# Shaping a minibinder against an ABM domain protein

The target is an ABM domain-containing protein from an unclassified member of candidate division NC10, and the sequence shown may be one domain of it. Its binding site combines helices, a loop and a strand, with hydrophobic side chains bordered by polar ones.

Target sequence: MTEPLTVIARARAKPGKESALEAALQALLLPTHQEPGCLFYALHRCNDIPGQFVTYERWASREALDAHLASVHVQALLSKLDALLAEPPEIVTYSVVSGGLPEKMRIG

Starting minibinder, 80 residues: NKIKIWILMLYFRLMANGSIPPKTLKKAVKEIFGDDDDDDVKELRRLIEEYAKVDENDHERKRKLRRKIKKVLRKLMRKQ

A model of the two together, with the target as the first chain:
Amino acid sequence: MTEPLTVIARARAKPGKESALEAALQALLLPTHQEPGCLFYALHRCNDIPGQFVTYERWASREALDAHLASVHVQALLSKLDALLAEPPEIVTYSVVSGGLPEKMRIG
Amino acid sequence: NKIKIWILMLYFRLMANGSIPPKTLKKAVKEIFGDDDDDDVKELRRLIEEYAKVDENDHERKRKLRRKIKKVLRKLMRKQ
């Protein structure tokens, strides 16, 4: 019925807001991991661009991603982002392309 | 500033590609604008409600409404 989705979400902090954005994104980790449809969700700090972060995510279905984006913890973040972000955030979904060794296609 | 509208444009694109239902975009509009009485915000809410009522297989009407929603979001962007 449904296919897992990979999501890569990116955000870039205003100068001086790098730690505040990281803390706000980090606060999503535990509530997001508690969502039944969350298969994987990991916050990464960019090594080359100060204040840039990505979350690398796997969701059980489109419905699971919707539940996440509609969740209290994500919705509460939306009103704060105006003060934190230097540029528009991005969320892009992907489908896994099959092939290769299954153990090398898992994250973690 | 423009970040609020870009977040709504992001949710709109996700709705347009079927990743989220209209109610999730409506929720994001509520979080970002609250009860703002701006005429364009009111029109945005009305269009999302109308889109939510369109038969899933009525692709032409859905496309027309998506164009109208995008146009209102662009108007809101220019106000920033």

On the target, L69, L78, L81, P89 and I91 offer nonpolar surface, while R62, D66, Q75 and D82 offer hydrogen-bonding groups. The binder meets them with its N-terminus, its first two helices and the loop between those helices. Below, target residues are always identified as such, and all others belong to the binder.

All structures and binding outcomes here are computed predictions, with nothing measured experimentally.

## 1. S19A+I20L

With S19A+I20L in place, the binder is predicted to bind far worse than the starting design. In the original loop, S19 hydrogen-bonds to target R62 and I20 rests against target D66. Alanine lacks the hydroxyl for that bond, which may contribute, but the variant cannot be placed reliably on the target and the two effects cannot be separated. The starting design is kept.

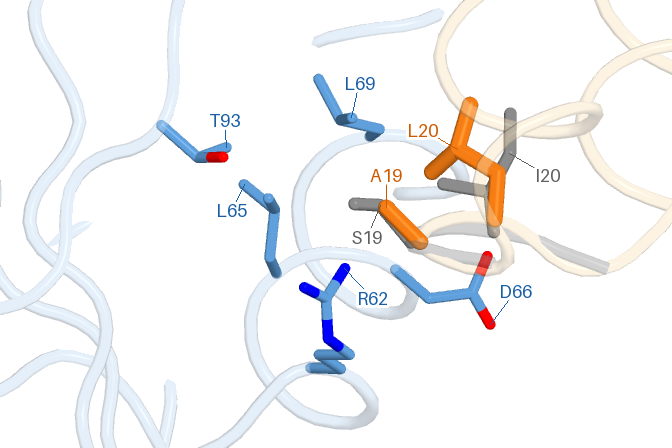
S19A+I20L laid onto the earlier pose, with old side chains gray, new ones orange, and target R62, D66 and L69 blue. In every panel, a dashed line is a polar contact in that particular model; some don't hold up in repeat predictions, and the text doesn't count them.

## 2. K4D+T24I

The binder bearing K4D+T24I falls far short of the starting design in predicted binding. K4, in helix 1, lies against target D82, so aspartate there could bring like charges together. T24, in helix 2, hydrogen-bonds to target D66 while touching target L69 and A70; isoleucine keeps the branched shape but loses the hydroxyl. No dependable complex emerges, and both substitutions are dropped.

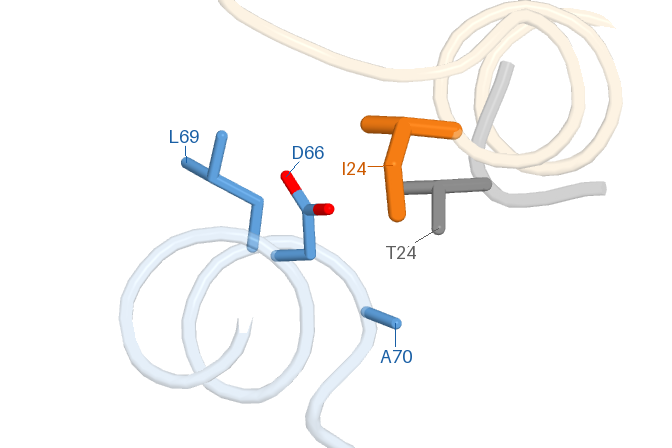
T24I beside target D66, L69 and A70.

## 3. T24G+K27N

The T24G+K27N variant is expected to engage the target far less strongly than the starting design. Glycine removes the side chain that bonds to target D66 and tends to loosen helices. Asparagine may be too short to replace K27, which reaches the backbone of target A70 and lies along target Q75. The variant's placement is uncertain, so these remain inferences.

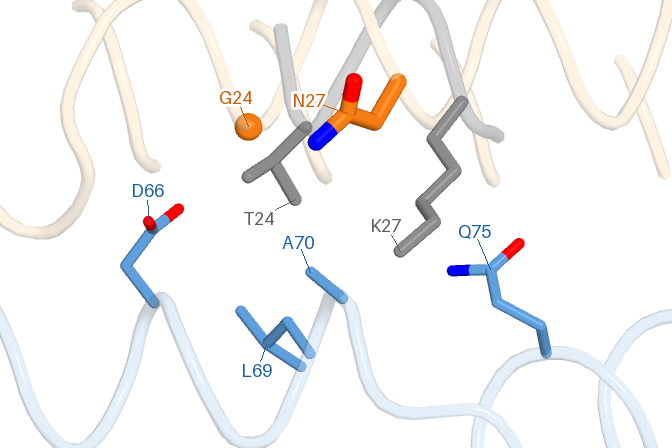
T24G+K27N with target D66, L69, A70 and Q75.

## 4. I20L+P21S+I32F

With I20L+P21S+I32F, predicted binding is far better than that of the starting design. In the loop, L20 trades isoleucine's contact with charged target D66 for hydrophobic target L69. S21 hydrogen-bonds to target D66 through both side chain and backbone, whereas proline has neither a hydroxyl nor a backbone NH to donate. In helix 2, F32 reaches target L78, where I32 had no consistent partner.

E31 loses its hydrogen bond to target S79, but the better matching of polar and nonpolar groups plausibly outweighs this. No single substitution can take the credit, although I20L is evidently tolerated in this company. All three are carried forward in the best design so far.

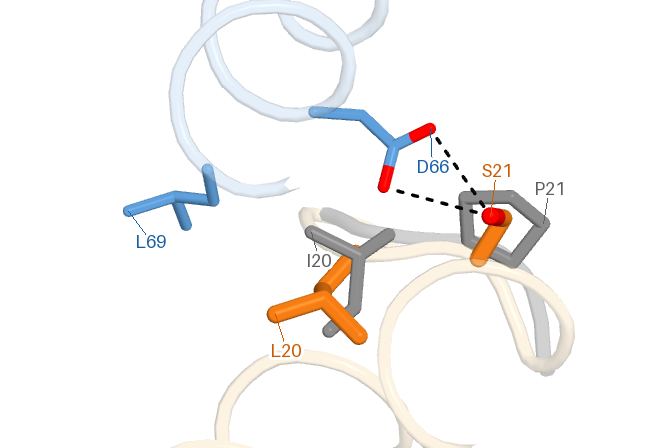
I20L+P21S beside target D66 and L69.

## 5. N1D+L20F

The binder bearing N1D+L20F is predicted to underperform the best design so far by a wide margin. N1 only grazes target D82, yet aspartate there could repel it. Phenylalanine may be too bulky for the place L20 occupies against target L69. The prediction yields no trustworthy arrangement in which to check either idea.

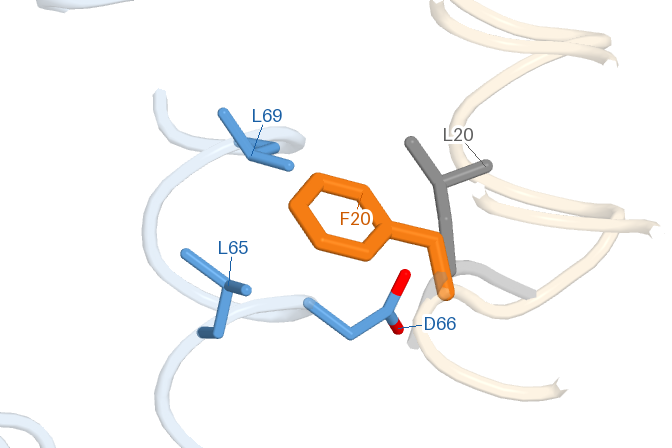
L20F laid onto the earlier pose, near target L65, D66 and L69.

## 6. S19L+L20P+E31I

The S19L+L20P+E31I variant is modelled as engaging far less strongly than the best design so far, and its position on the target is unresolved. Leucine cannot reproduce the S19 hydrogen bond to target R62. Proline restricts the loop and removes the leucine that meets target L69. In helix 2, isoleucine replaces a glutamate lying against polar target S79. Any of these could contribute.

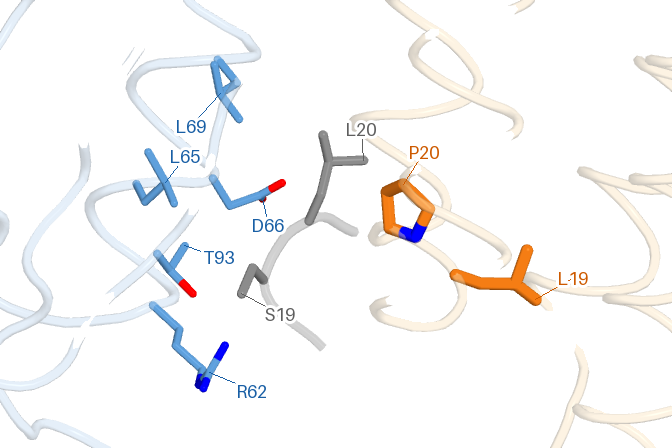
S19L+L20P laid onto the earlier pose, near target R62, D66 and L69.

## 7. L20H+E31T

With L20H+E31T in place, the binder is expected to bind far worse than the best design so far. Histidine is more polar than leucine and probably a poorer partner for target L69. Threonine is shorter than the glutamate touching target S79 and less favorable in a helix. The new contacts cannot be assigned with confidence.

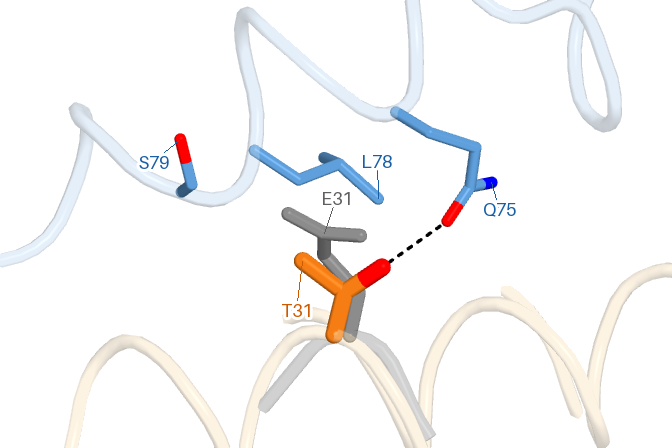
E31T beside target Q75, L78 and S79.

## 8. Y11T+E31D

The binder bearing Y11T+E31D trails far behind the best design so far in computed binding. Y11 projects from helix 1 to span target L69 and L78, a distance threonine is unlikely to cover. Aspartate keeps the charge of E31 but shortens its reach toward target S79. Lost packing is a reasonable explanation, though no reliable complex confirms it.

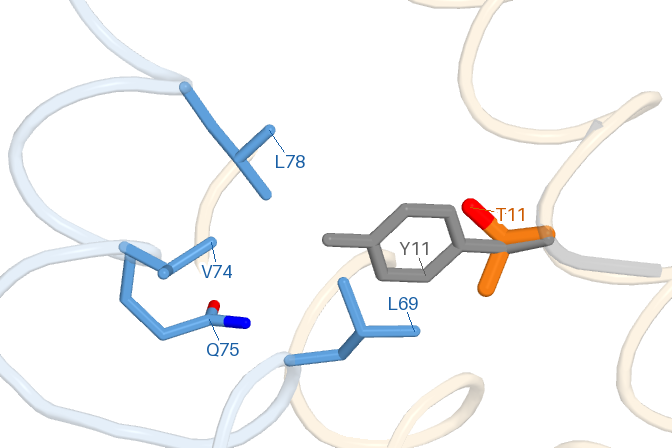
Y11T laid onto the earlier pose, among target L69, V74, Q75 and L78.

## 9. L14I+K27N

The L14I+K27N variant is predicted to engage less strongly than the best design so far. In helix 1, I14 keeps leucine's contact with target I91 and adds target L69, while the N17 backbone gains a hydrogen bond to target R62. N27, however, loses lysine's bond to the backbone of target A70 and its packing against target Q75. That loss may outweigh the gains.

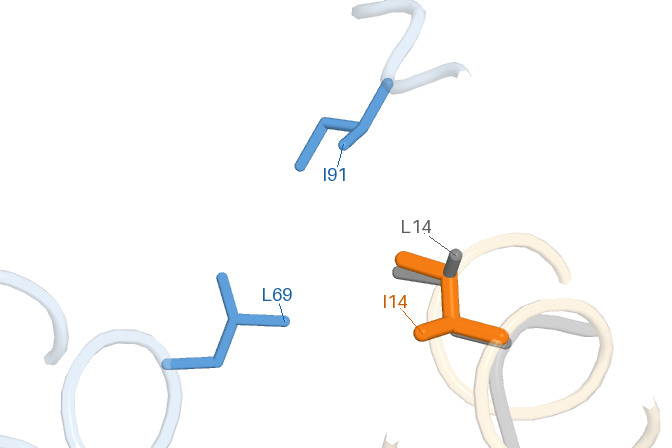
L14I with target L69 and I91.

## 10. I7L+S21P

With I7L+S21P, modelled binding is far worse than for the best design so far, and no clear binding geometry emerges. Restoring proline removes the groups through which S21 bonds to target D66. In helix 1, leucine preserves the hydrophobicity of I7 but moves its branch point, possibly spoiling the fit against target L81 and P89.

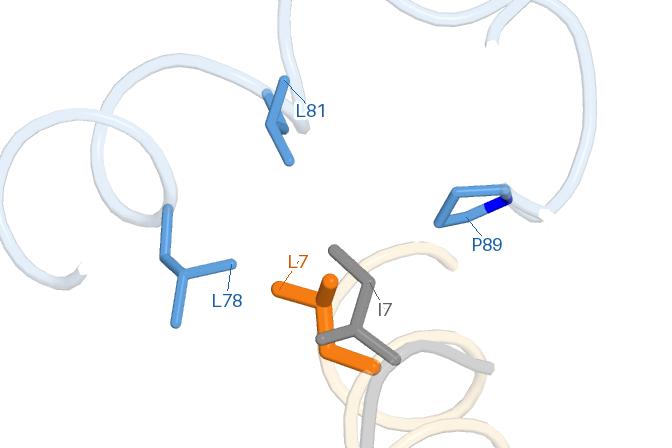
I7L beside target L78, L81 and P89.

## 11. N1S+L20F+E31I

The binder bearing N1S+L20F+E31I is predicted to perform far below the best design so far. S1 turns a glancing contact with target D82 into a hydrogen bond, F20 touches target D66 as well as target L69, and position 31 shifts from target S79 to target Q75 and L78. Meanwhile, Y11 loses its packing against target L69. The larger ring at position 20 may displace it, although the other substitutions could share responsibility.

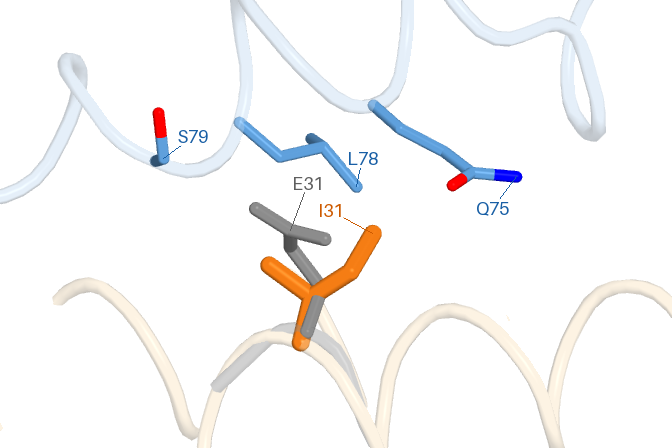
E31I beside target Q75, L78 and S79.

## 12. K4H+N17S+S21N

The K4H+N17S+S21N variant is expected to bind less strongly than the best design so far. H4 brushes target D82 as lysine did, along with target L78, and S17 gains a backbone hydrogen bond to target R62. N21 keeps the backbone bond to target D66 but loses the side-chain one. L10 and L14 also lose contact with target E90 and I91, respectively, suggesting a poorer fit for both the loop and helix 1.

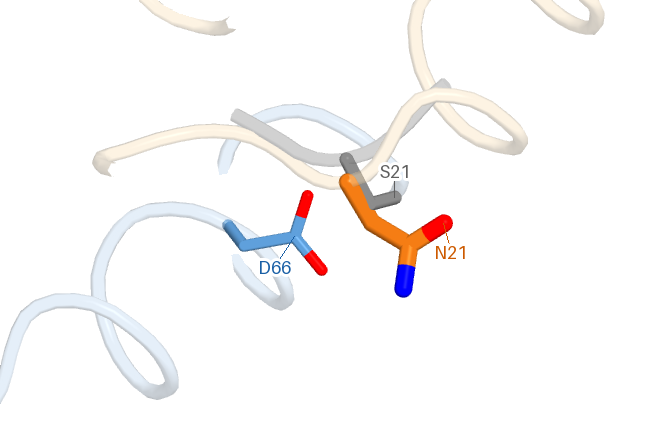
S21N next to target D66.

## 13. N1S+S19E

With N1S+S19E in place, the binder is predicted to bind better than the best design so far. S1 hydrogen-bonds to target D82, which asparagine only grazed. E19 gives up serine's hydrogen bond to target R62, but its longer side chain lies against target R62 and T93 and bonds to the latter. Its negative charge may also complement the arginine. Their separate contributions are unknown, and both substitutions join the best design so far.

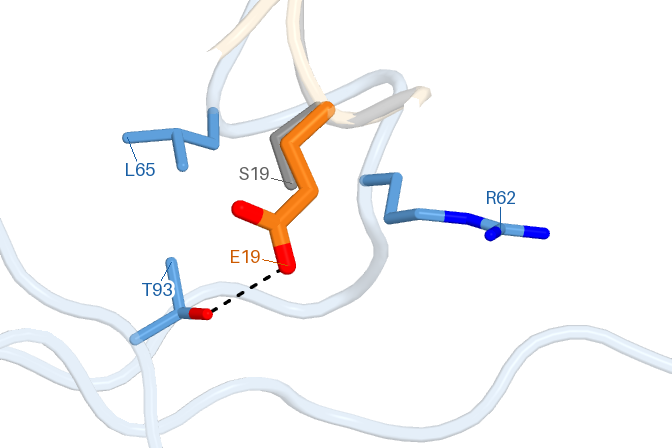
S19E among target R62, L65 and T93.

## 14. I3R+R13V+E19L

The binder bearing I3R+R13V+E19L falls far below the best design so far in predicted binding and has no convincing placement. Arginine introduces bulk and charge where I3, in helix 1, meets target D82 and L85. Leucine cannot make the E19 hydrogen bond to target T93. R13 has no consistent target partner, so contacts do not explain any effect of replacing it.

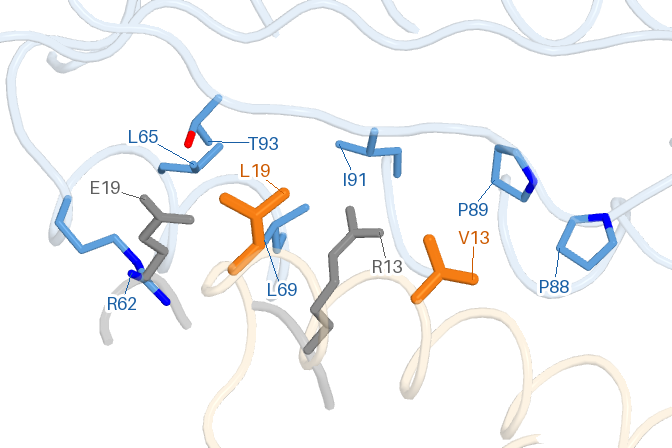
R13V+E19L with target R62, P89, I91 and T93.

## 15. K27V+A28Y

The K27V+A28Y variant is modelled as engaging less strongly than the best design so far. In helix 2, A28 only skims target Q75 and L78, whereas tyrosine presses against both and target L69, and bonds to the backbones of target L69 and Q75. I3 also gains contact with target L81.

However, V27 loses the bond to target A70, Y11 loses its bond to the backbone of target L69, and I7 leaves target L81 and P89. The new ring may win its contacts at the expense of established ones.

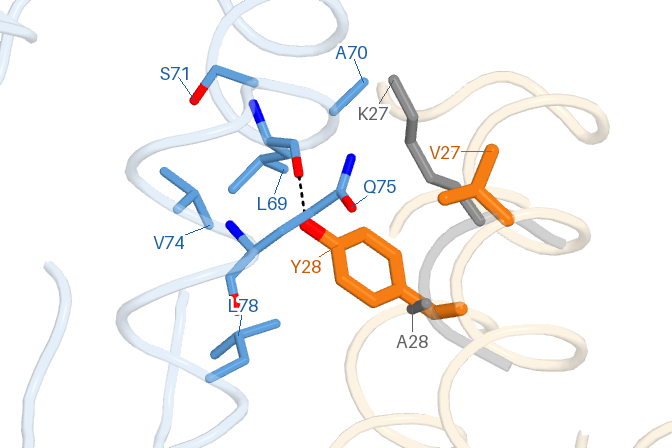
K27V+A28Y beside target L69, A70, Q75 and L78.

## 16. S1H+Y11L+L20K

With S1H+Y11L+L20K, expected binding is far worse than for the best design so far. Histidine replaces the serine bonded to target D82, and leucine lacks the ring and hydroxyl that Y11 presents to target L69. Lysine puts a charge where L20 meets that same hydrophobic residue. Each is a plausible cost, but the complex is too uncertain to distinguish them.

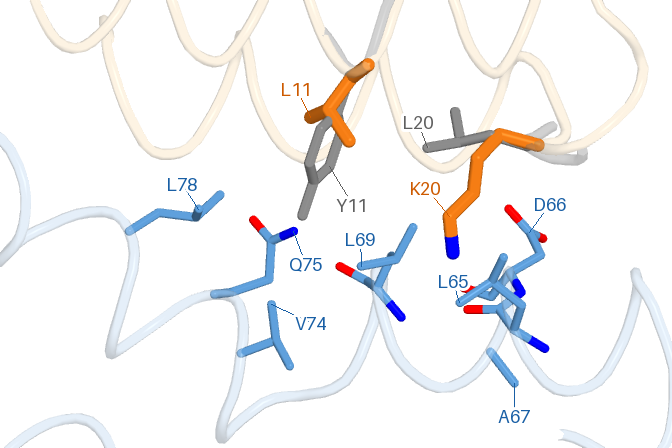
Y11L+L20K laid onto the earlier pose, near target D66, L69 and L78.

## 17. Y11Q+E19A+K27N

The binder bearing Y11Q+E19A+K27N greatly underperforms the best design so far in computed binding. Q11 loses tyrosine's contacts with target L69 and scarcely reaches target L78. A19 loses the bond to target T93 and only brushes target R62, L65 and D66, while N27 lets go of target A70 and Q75. A new backbone bond from N17 to target R62 apparently cannot offset such widespread losses.

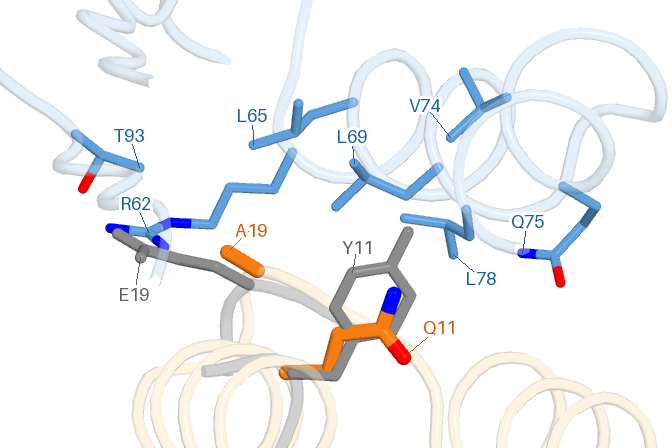
Y11Q+E19A with target R62, L69, L78 and T93.

## 18. Y11T+T24S

The Y11T+T24S variant is predicted to engage far less strongly than the best design so far. Both positions keep a hydroxyl, but threonine lacks tyrosine's reach toward target L69 and L78. Serine might still bond to target D66, though it offers less surface than T24 to target L69 and A70. Without a dependable structure, this remains inference.

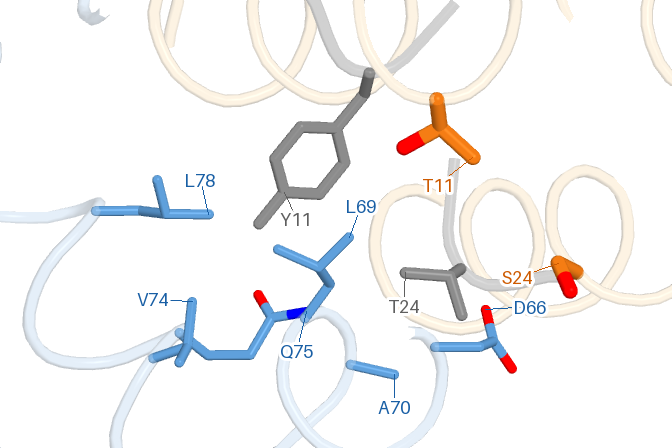
Y11T+T24S with target D66, L69, A70 and L78.

## What the target wants from a binder

The best design overall is variant 13, which carries N1S+S19E+I20L+P21S+I32F relative to the start. It is predicted to bind far better than the starting design, and its interface is modelled with confidence.

Final sequence: SKIKIWILMLYFRLMANGELSPKTLKKAVKEFFGDDDDDDVKELRRLIEEYAKVDENDHERKRKLRRKIKKVLRKLMRKQ

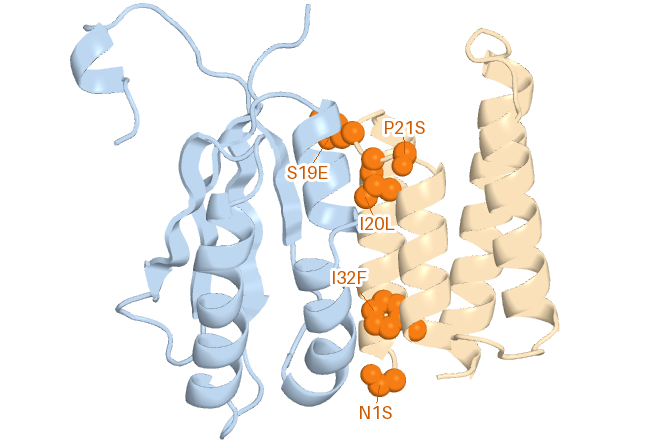
The final complex, with the target pale blue, the binder pale orange and side chains that differ from the start as orange spheres.

The predictions favor a closely fitted hydrophobic center: tyrosine at position 11 spanning target L69 and L78, leucine at 20 against target L69, and phenylalanine at 32 against target L78. Along helix 1, the nonpolar I3, W6, I7, L10 and L14 extend this surface across the target's loop and strand.

Around that center, they favor polar side chains of suitable length. S21 and T24 supply hydroxyls to target D66, and S1 does so to target D82. The longer E19 reaches target R62 and T93, and K27 reaches the backbone of target A70.

The predictions disfavor variants that shrink Y11 or K27, remove the hydroxyl at 21 or 24, make 19 nonpolar, put an aromatic residue, proline or lysine at 20, or place aspartate near target D82. Because every variant combines substitutions, these are patterns rather than isolated effects. Added contacts appear most useful when the existing hydrophobic packing stays intact.